Reading an antibody interface on Stage V sporulation protein G

How do you grip a surface that mixes charged side chains, small hydrophobic patches and exposed backbone? Covering nonpolar atoms usually pays, but any polar group buried alongside them needs a partner to replace the water it loses. That is the problem posed by this site on bacterial Stage V sporulation protein G, and the binder here is an antibody Fv.

Target: MDVTDAKVYPVKDSKNKIRAYAHIVLNEALRLSGLKVIEGENGLFVGYPSEKGQDGKYHSLFNPITRESRNIIQDVVLENYERAIAAVL

Starting design: VH: EVQLVQSGAEVKKPGESLKISCKGSGYTFIKYSIGWVRQMPGKGLEWMGVILIEDSEIRYSPSFQGQVTISADKSISTAYLQWSSLKASDTAMYYCARNKGGSTVTRSSYSDIVWGKGTTVTVSS VL: QSVLTQPPSASGTPGQRVTISCSGSSSNFGSVNIYWYQQLPGTAPKLFIYRNNKRPSGVPDRFSGSKSGTSASLAISGLRSEDEADYYCAALNHRTYRNVFGTGTKVTVL

This is the structural model for those sequences.
């Protein structure tokens, strides 16, 4: 699984913990939209789109199901986020 | 090979203007940012600011806002740091550094930060 | 504006473990990413740790980073004479998009 493109859209003056929105392209073939860069207690992480189900709980519309794929997506998205905001030199 | 080539050492008097340069080569210049860092003799590193080349967006440290001008010329892959009126306290080493920029990333493991070798600026009467 | 405070110096003998702290005064220190730079005498800084605990290619695994609460640490295990340098932490303010360097730590190998 290769993330062959990523685009991150920073949110200026955010009133919540969402720092950016993002999309990725897998294997030059599948675009996944609605990813978020979220400020957590232990640093930034990638959130996935979800909706409230009939059980009253939120369920991801899509998400990585392996630790490896989650790390690959998170690394690419967070590196693009840092670039978009001209992070550390 | 990726390189940042900084302009040569400068010896100036207080009140003079100065523009030092940082030329990028071996990579697509507009896809990266260029940041500037000051190091006064015997002191630590101070972040001065950054330019996002493609967007021409400039951000300054509060300590340097209004004290220097950061700019770039895309046509010659060069970023600049400029003073309109130098002070003796501007005596320092000035580094440029690039970091990732642009809209796309393939599968990469981490930062592509590259530093120039620095430009020594001496301002004395 | 956040200030990143480091001890001015640290020392050890070859083979020892040396740690360098980096502490912030901001209430949101836990949410920022910490970077570590090595500066050998007379040279430009070099990135040794990014995003708290990750090493770029070519950085020895005896260098490690960690972060908790209000502080971050760089650890050098198996200290060598070539590790004698100045070390700086750095962070990005995610609200202002501005960077800051720590005060710097001179590591001496005895």
């Amino acid at each position: 699984m290769d993330v062959t493109d990523a685009k991150v859209y920073p949110v200026k003056d955010s009133k919540n913990k969402i720092r950016a929105y993002a999309h990725i392209v897998l294997n030059e073939a599948l675009r996944l939209s609605g990813l978020k860069v979220i400020e957590g207690e232990n640093g930034l992480f990638v959130g996935y789109p979800s909706e409230k189900g009939q059980d009253g709980k939120y369920h991801s519309l899509f998400n990585p199901i392996t630790r490896e794929s989650r790390n690959i997506i998170q690394d690419v998205v967070l590196e693009n986020y840092e670039r978009a905001i001209a992070a550390v030199l | 090979e990726v390189q940042l080539v900084q302009s040569g050492a400068e010896v100036k008097k207080p009140g003079e203007s100065l523009k030092i340069s940082c030329k990028g080569s071996g990579y697509t210049f507009i896809k990266y940012s260029i940041g500037w860092v000051r190091q006064m003799p015997g002191k630590g590193l101070e972040w001065m600011g950054v330019i996002l080349i493609e967007d021409s967006e400039i951000r300054y440290s509060p300590s340097f806002q209004g004290q220097v001008t950061i700019s770039a010329d895309k046509s010659i892959s060069t970023a600049y740091l400029q003073w309109s009126s130098l002070k003796a306290s501007d005596t320092a080493m000035y580094y440029c550094a690039r970091n990732k920029g642009g809209s796309t990333v393939t599968r990469s493991s981490y930062s592509d930060i590259v530093w120039g070798k620095g430009t020594t600026v001496t301002v004395s009467s | 504006q956040s200030v990143l405070t480091q001890p001015p110096s640290a020392s050890g003998t070859p083979g020892q473990r040396v740690t360098i702290s980096c502490s912030g005064s901001s209430s949101n220190f836990g949410s920022v990413n910490i970077y570590w730079y090595q500066q050998l005498p007379g040279t430009a800084p070099k990135l040794f740790i990014y995003r708290n605990n990750k090493r770029p290619s070519g950085v020895p695994d005896r260098f490690s980073g960690s972060k908790s609460g209000t502080s971050a640490s760089l650890a050098i295990s198996g200290l060598r004479s070539e590790d004698e340098a100045d070390y700086y932490c750095a962070a990005l303010n995610h609200r202002t998009y501005r960077n800051v360097f720590g005060t710097g730590t001179k590591v001496t190998v005895l």

Every structure here is modelled, and each gain, loss or tie is a computational estimate, not a measurement. H: and L: mark the binder's heavy and light chains, each numbered sequentially, and residues without a prefix belong to the target. Each design is built on and compared with the working design, meaning the best one so far.

Design 1. H:p.Thr104Gly removes a CDR-H3 side chain that only grazes Asp5, Ala6 and Asn80. The variant is predicted to bring no real gain or loss, so it is not kept. The glycine brushes Lys7 and Val8, and the threonine probably had little to contribute.

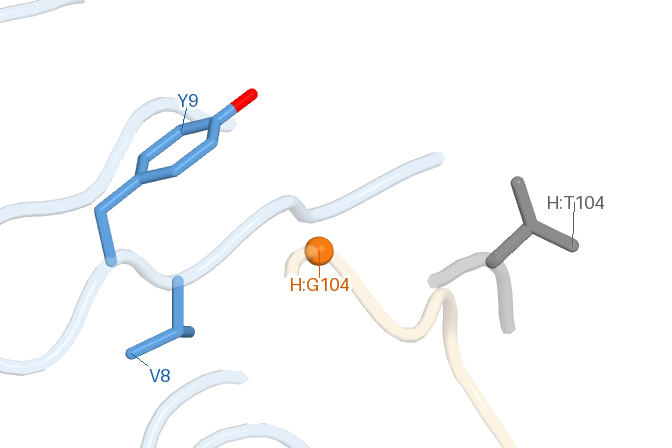
H:p.Thr104Gly near Val8 and Tyr9, with the old binder laid onto the new pose; in close-ups the old side chain is gray, the new one orange and the target blue. Throughout, dashed lines are the polar contacts of just the one model drawn; the text follows the consensus of the predictions, so the two can differ.

Design 2. H:p.Ser108Leu/p.Tyr110Phe changes a CDR-H3 serine that hydrogen-bonds to Glu79 and a tyrosine that rests against it. Predicted call: no difference, and neither is retained. H:Leu108 packs against Val3, Asp5, Ala6 and Val76, while H:Phe110 stays on Glu79. New packing may offset the lost hydrogen bond, but the two effects cannot be separated.

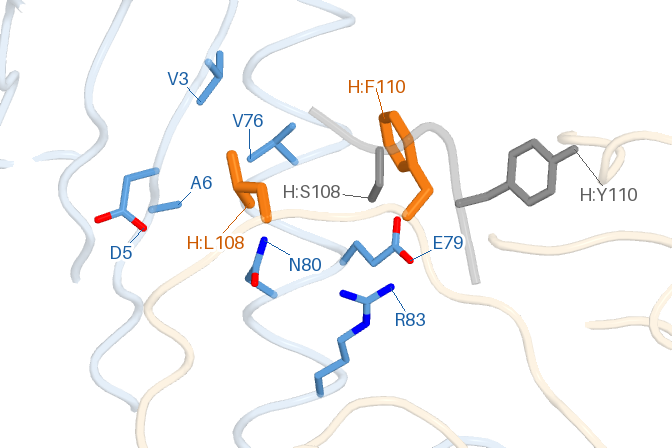
H:p.Ser108Leu/p.Tyr110Phe with Val3, Asp5, Ala6, Val76 and Glu79, the old binder laid onto the new pose.

Design 3. H:p.Ser103Thr adds a methyl group where CDR-H3 skims Ala6, Lys7 and Asn80. Placed in the working design, it leaves predicted binding about where it was and is set aside. Threonine also makes only glancing contact, so the methyl seems to find nothing to fill.

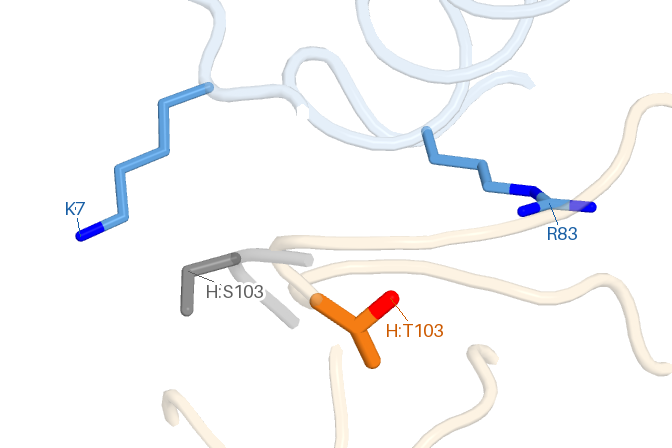
H:p.Ser103Thr with Lys7 and Arg83.

Design 4. L:p.Tyr35Trp enlarges a CDR-L1 ring that hydrogen-bonds to Glu82 and lies against Val88. The variant comes out level in the prediction, so tyrosine stays. Tryptophan gives up the hydrogen bond but covers both residues, apparently an even trade.

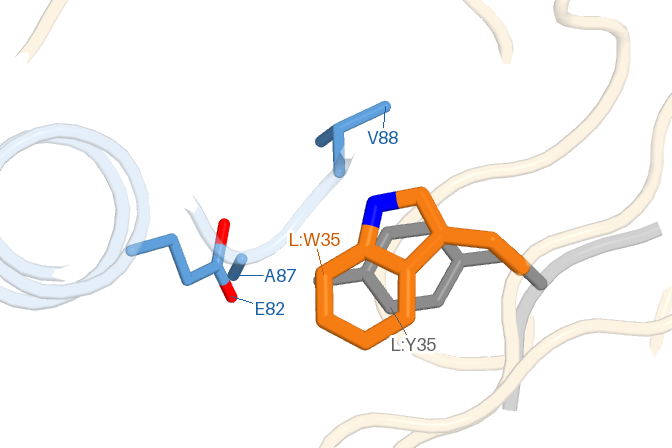
L:p.Tyr35Trp with Glu82, Ala87 and Val88.

Design 5. H:p.Ala97Tyr/L:p.Arg51Gly changes an alanine at the base of CDR-H3 that touches Leu89, and a CDR-L2 arginine that forms salt bridges with Asp75 and Glu82 and packs against Leu78. Predicted call: worse, and both are dropped. The complex cannot be modelled with confidence, so the new contacts are unknown. Crowding near Leu89, lost charge pairing or both could be responsible.

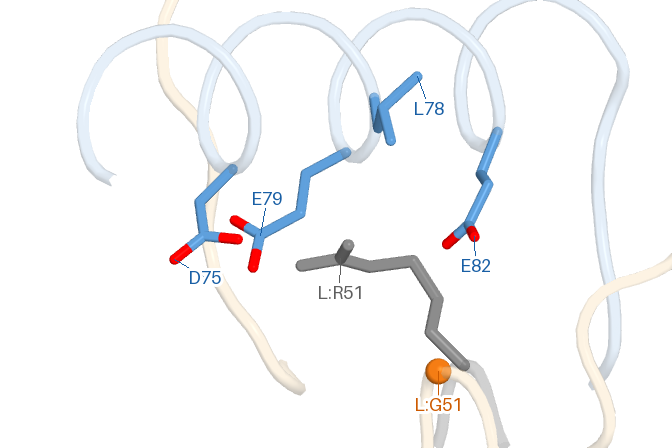
L:p.Arg51Gly with Asp75, Leu78, Glu79 and Glu82, the variant laid onto the earlier design's pose.

Design 6. H:p.Val105Tyr replaces a CDR-H3 valine that leans on Asn80. The substitution shifts predicted binding favorably, giving a new working design. Tyrosine spreads across Thr4, Asp5, Ala6, Val76 and Asn80 and hydrogen-bonds to the Val3 backbone. Its reach likely matters: the ring spans the target's first strand and its helix, and the polar tip finds a partner.

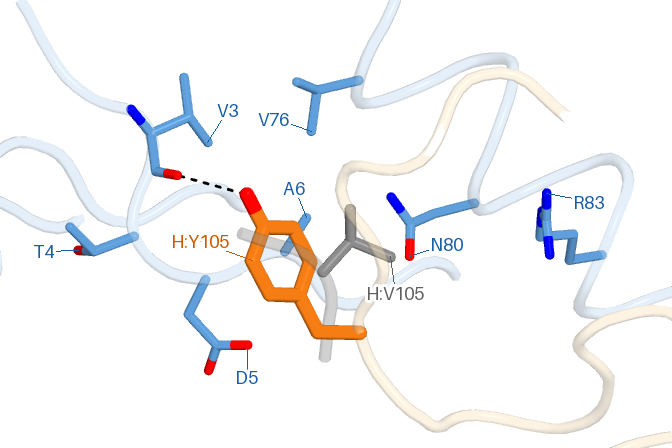
H:p.Val105Tyr with Val3, Thr4, Asp5, Ala6, Val76 and Asn80.

Design 7. H:p.Lys100Phe replaces a CDR-H3 lysine lying against Arg83. The variant is a drop, predicted to bind worse. Phenylalanine still packs there, but L:Asn99 loses its hydrogen bond to the Ala86 backbone. A rigid ring may fit less easily than a flexible chain, though the contacts do not settle it.

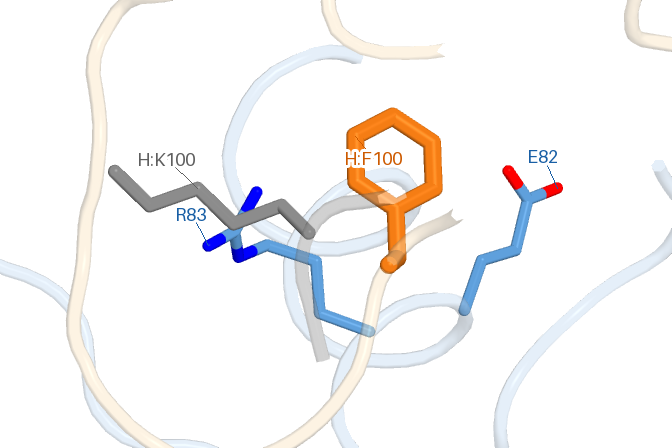
H:p.Lys100Phe with Glu82 and Arg83.

Design 8. L:p.Arg95Glu reverses the charge of a CDR-L3 arginine that sits near the like-charged Arg19, forms a salt bridge with Glu39 and hydrogen-bonds to the Ser14 backbone. Predicted call: worse, so arginine stays. Glutamate makes only faint contact with Arg19. The lost bonds seem to outweigh any relief from repulsion.

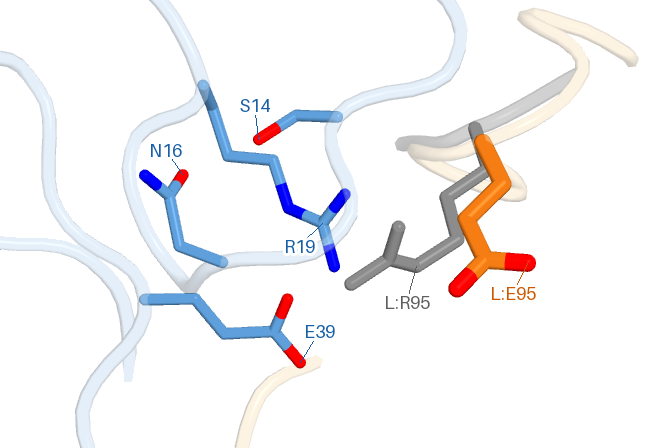
L:p.Arg95Glu with Ser14, Asn16, Arg19 and Glu39.

Design 9. L:p.Arg95Gly removes that same side chain from beside Ser14, Arg19 and Glu39. In the working design it shifts predicted binding unfavorably and is discarded. Glycine merely brushes Lys12. Since a neutral replacement also loses, the likely cause in both cases is the absence of arginine's reach and bonds.

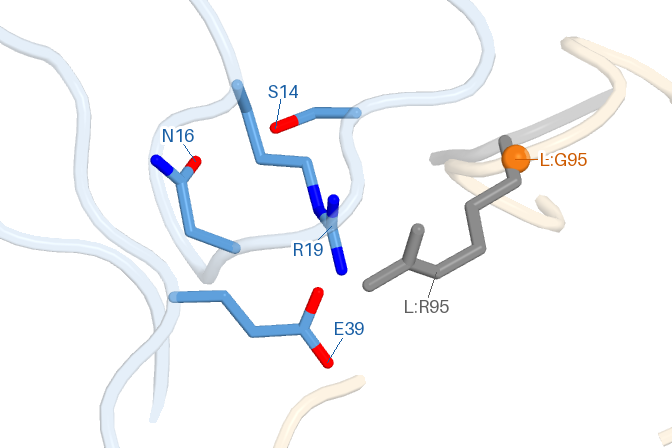
L:p.Arg95Gly with Ser14, Asn16, Arg19 and Glu39.

Design 10. H:p.Tyr110Leu replaces a ring that now packs against Glu79, Arg83 and Val88 and hydrogen-bonds to Glu82. The variant is expected to bind worse and is dropped. Leucine is left with a backbone hydrogen bond to Glu79. Phenylalanine was tolerated in design 2, albeit alongside another substitution, which suggests that a flat aromatic face matters here.

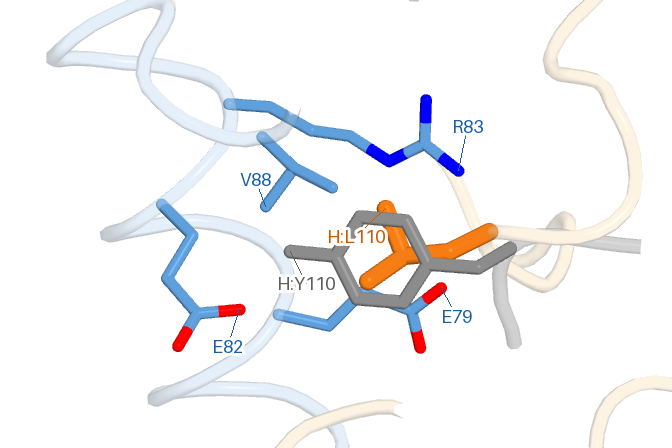
H:p.Tyr110Leu with Glu79, Glu82, Arg83 and Val88.

Design 11. L:p.Arg51Thr changes, on its own, the arginine that pairs with Asp75 and Glu82 and covers Leu78. Predicted call: worse, so it goes no further. Threonine scarcely reaches Glu79, and H:Tyr105 loses its hold on Val3 and Thr4. This acidic helix face appears to want a long cation, which could also account for part of design 5.

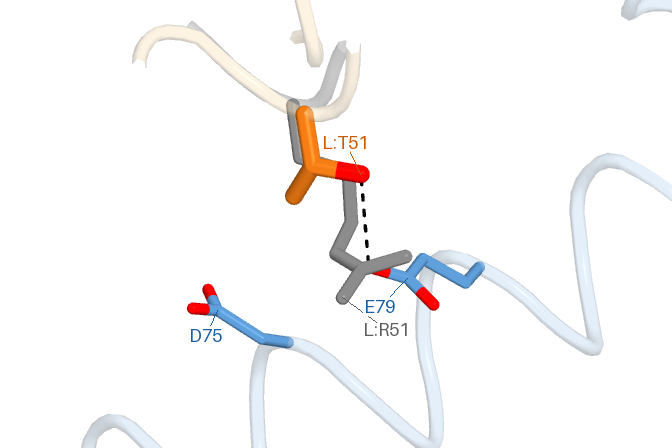
L:p.Arg51Thr with Asp75 and Glu79, the old binder laid onto the new pose.

Design 12. H:p.Gly101His adds a side chain where CDR-H3 just grazes Arg83. It moves predicted binding in the favorable direction and joins the working design. Histidine packs against Ala86 as H:Val50 lets go of it, and H:Arg107 gains contact with Val76. Filling space at the helix end may help, although several contacts shift together.

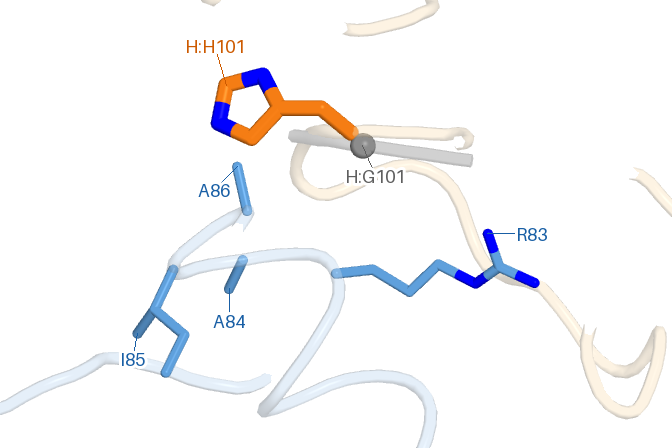
H:p.Gly101His with Arg83, Ala84, Ile85 and Ala86.

Design 13. H:p.Gly102Val replaces the neighboring glycine, whose backbone hydrogen-bonds to that of Arg83. The variant shows no predicted gain or loss, and glycine stays. Valine sits loosely by Arg83 and Ala84, while H:His101 picks up a hydrogen bond to the Arg83 backbone, perhaps compensating for the one lost.

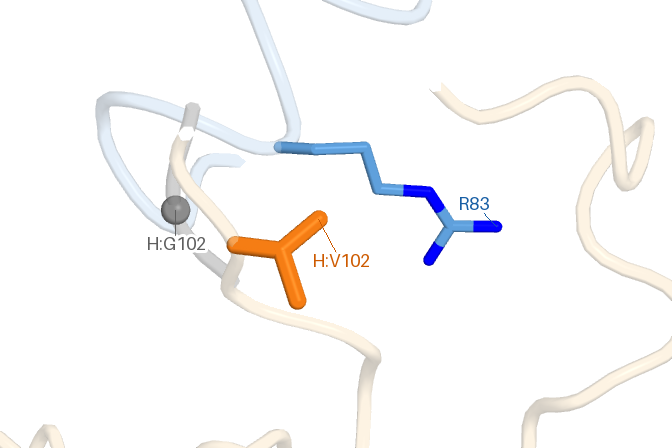
H:p.Gly102Val with Arg83.

Design 14. H:p.Ser111Tyr replaces a CDR-H3 serine with no steady target contact. Predicted call: better, and this becomes the working design. Tyrosine packs against Glu79, Glu82 and Val88 and hydrogen-bonds to Glu82, while H:Tyr110 gains hydrogen bonds to the Glu82 and Ala87 backbones. The new ring probably both fills a gap and helps seat its neighbor.

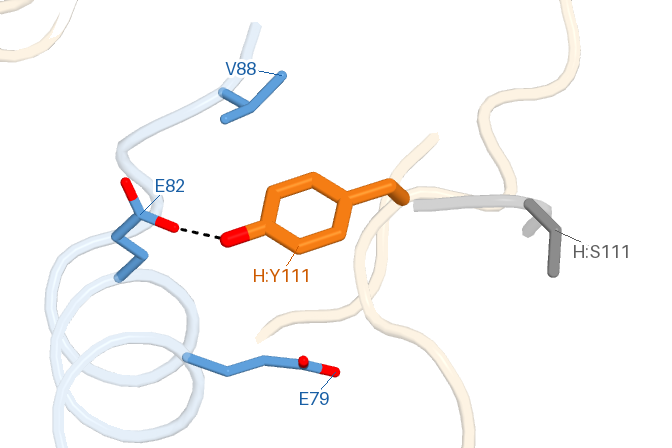
H:p.Ser111Tyr with Glu79, Glu82 and Val88, the old binder laid onto the new pose.

Design 15. H:p.Asn99Ile replaces a CDR-H3 asparagine that hydrogen-bonds to the Val88 backbone. Placed in the working design, it weakens predicted binding and is not kept. Isoleucine packs against Val88 and Leu89, but H:Tyr110 loses hydrogen bonds to Glu79 and Glu82. Even on this hydrophobic tail, the backbone seems to need a polar partner.

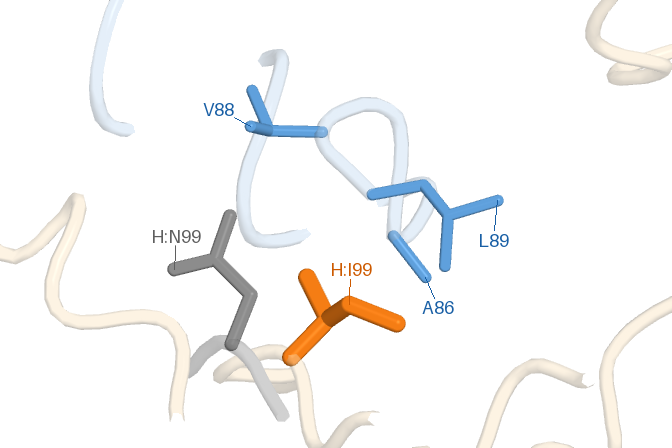
H:p.Asn99Ile with Ala86, Val88 and Leu89.

Design 16. H:p.Tyr110Phe/p.Tyr111Phe removes the hydroxyls from both rings lying over Glu79, Glu82 and Val88. The first hydrogen-bonds to the backbone of Glu82, Ala87 and Val88, the second to the Glu82 side chain. The variant is a drop, with far worse predicted binding. H:Phe110 keeps only light contact, H:Phe111 packs without a hydrogen bond, and L:Arg51 switches its salt bridge from Glu82 to Glu79. Unlike in design 2, a polar network has formed here that the hydroxyls likely hold together, though their individual shares are unknown.

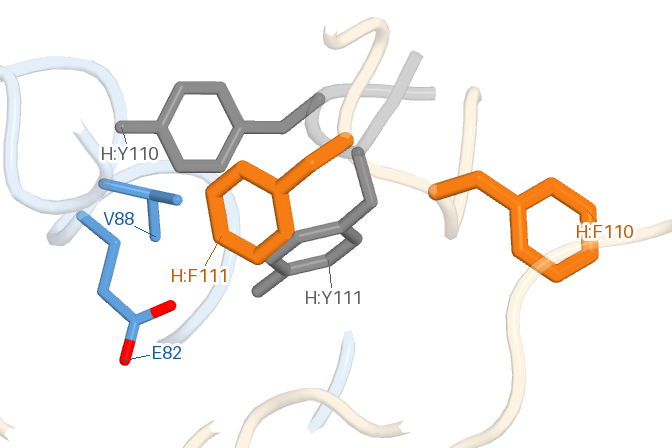
H:p.Tyr110Phe/p.Tyr111Phe with Glu82 and Val88, the old binder laid onto the new pose.

Design 17. L:p.Ser31Gly/p.Leu92Ile changes a CDR-L1 serine resting on Glu39 and a CDR-L3 leucine against Ile85 and Ala87. Predicted call: better, and both are carried forward. L:Gly31 makes a backbone-to-backbone hydrogen bond with Gly40, L:Ile92 keeps the leucine's partners, and L:His94 gains contact with Tyr81. Glycine may let the loops approach more closely, but neither substitution is tested alone.

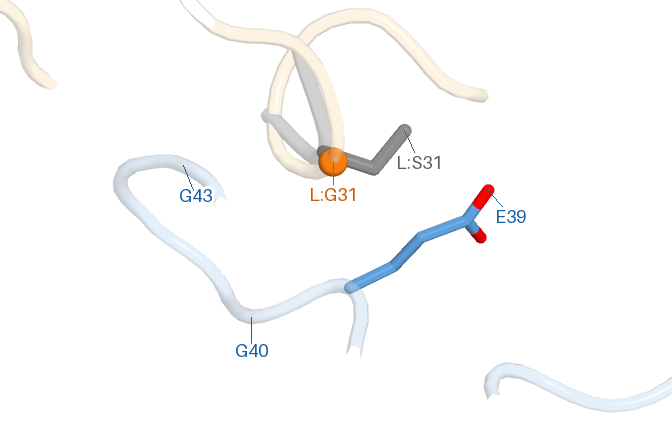
L:p.Ser31Gly with Glu39, Gly40 and Gly43.

Design 18. L:p.Tyr97Arg replaces a CDR-L3 ring packed against Lys12 and Ile85. In the working design it shifts predicted binding sharply for the worse and is discarded. Arginine keeps both contacts and hydrogen-bonds to the Val11 backbone, but brings its charge close to Lys12, and L:Arg95 loses its salt bridge with Glu39. Repulsion and a disturbed neighbor plausibly explain the loss.

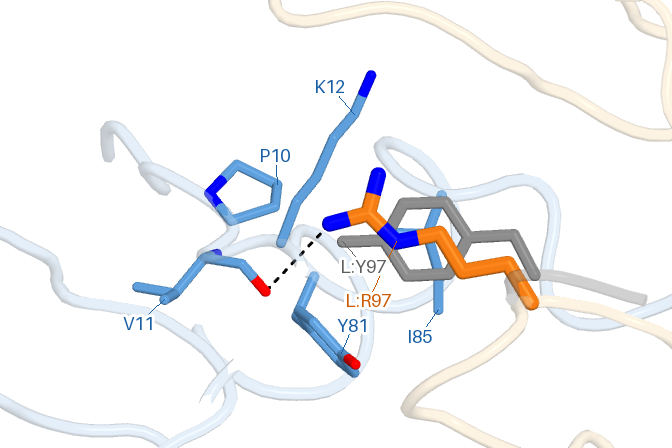
L:p.Tyr97Arg with Pro10, Val11, Lys12, Tyr81 and Ile85.

The best overall is design 17, which carries H:p.Gly101His/p.Val105Tyr/p.Ser111Tyr and L:p.Ser31Gly/p.Leu92Ile. It is predicted to bind far better than the starting design, and its interface is modelled with confidence.

Final design: VH: EVQLVQSGAEVKKPGESLKISCKGSGYTFIKYSIGWVRQMPGKGLEWMGVILIEDSEIRYSPSFQGQVTISADKSISTAYLQWSSLKASDTAMYYCARNKHGSTYTRSSYYDIVWGKGTTVTVSS VL: QSVLTQPPSASGTPGQRVTISCSGSSSNFGGVNIYWYQQLPGTAPKLFIYRNNKRPSGVPDRFSGSKSGTSASLAISGLRSEDEADYYCAAINHRTYRNVFGTGTKVTVL

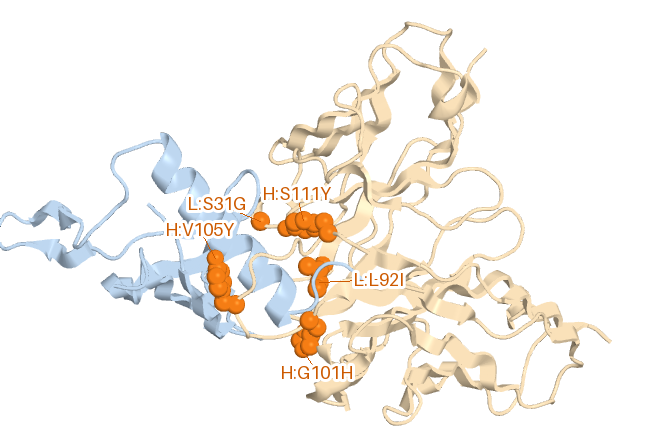
The whole final complex, with the target pale blue, the binder pale orange and the side chains that differ from the start as orange spheres.

So what does this target want? The predictions favor aromatic residues that also hydrogen-bond: tyrosines at H:110 and H:111 over Glu79, Glu82 and the tail, and at H:105 along the stretch from Val3 to Ala6. They favor arginine at L:51 for Asp75 and Glu82, and at L:95 for Glu39 and the nearby loop backbone. H:99 does better as asparagine, bonded to the Val88 backbone, and L:97 as an uncharged ring against Lys12 and Ile85. Histidine is preferred to glycine at H:101, though it shows no steady contact in the final model, and glycine at L:31 and isoleucine at L:92 are supported only as a pair.

The predictions argue against shortening either arginine, stripping both hydroxyls from the tyrosine pair, or placing a positive charge beside Lys12. Hydrophobic replacements are no shortcut either: leucine at H:110, isoleucine at H:99 and phenylalanine at H:100 all lower predicted binding.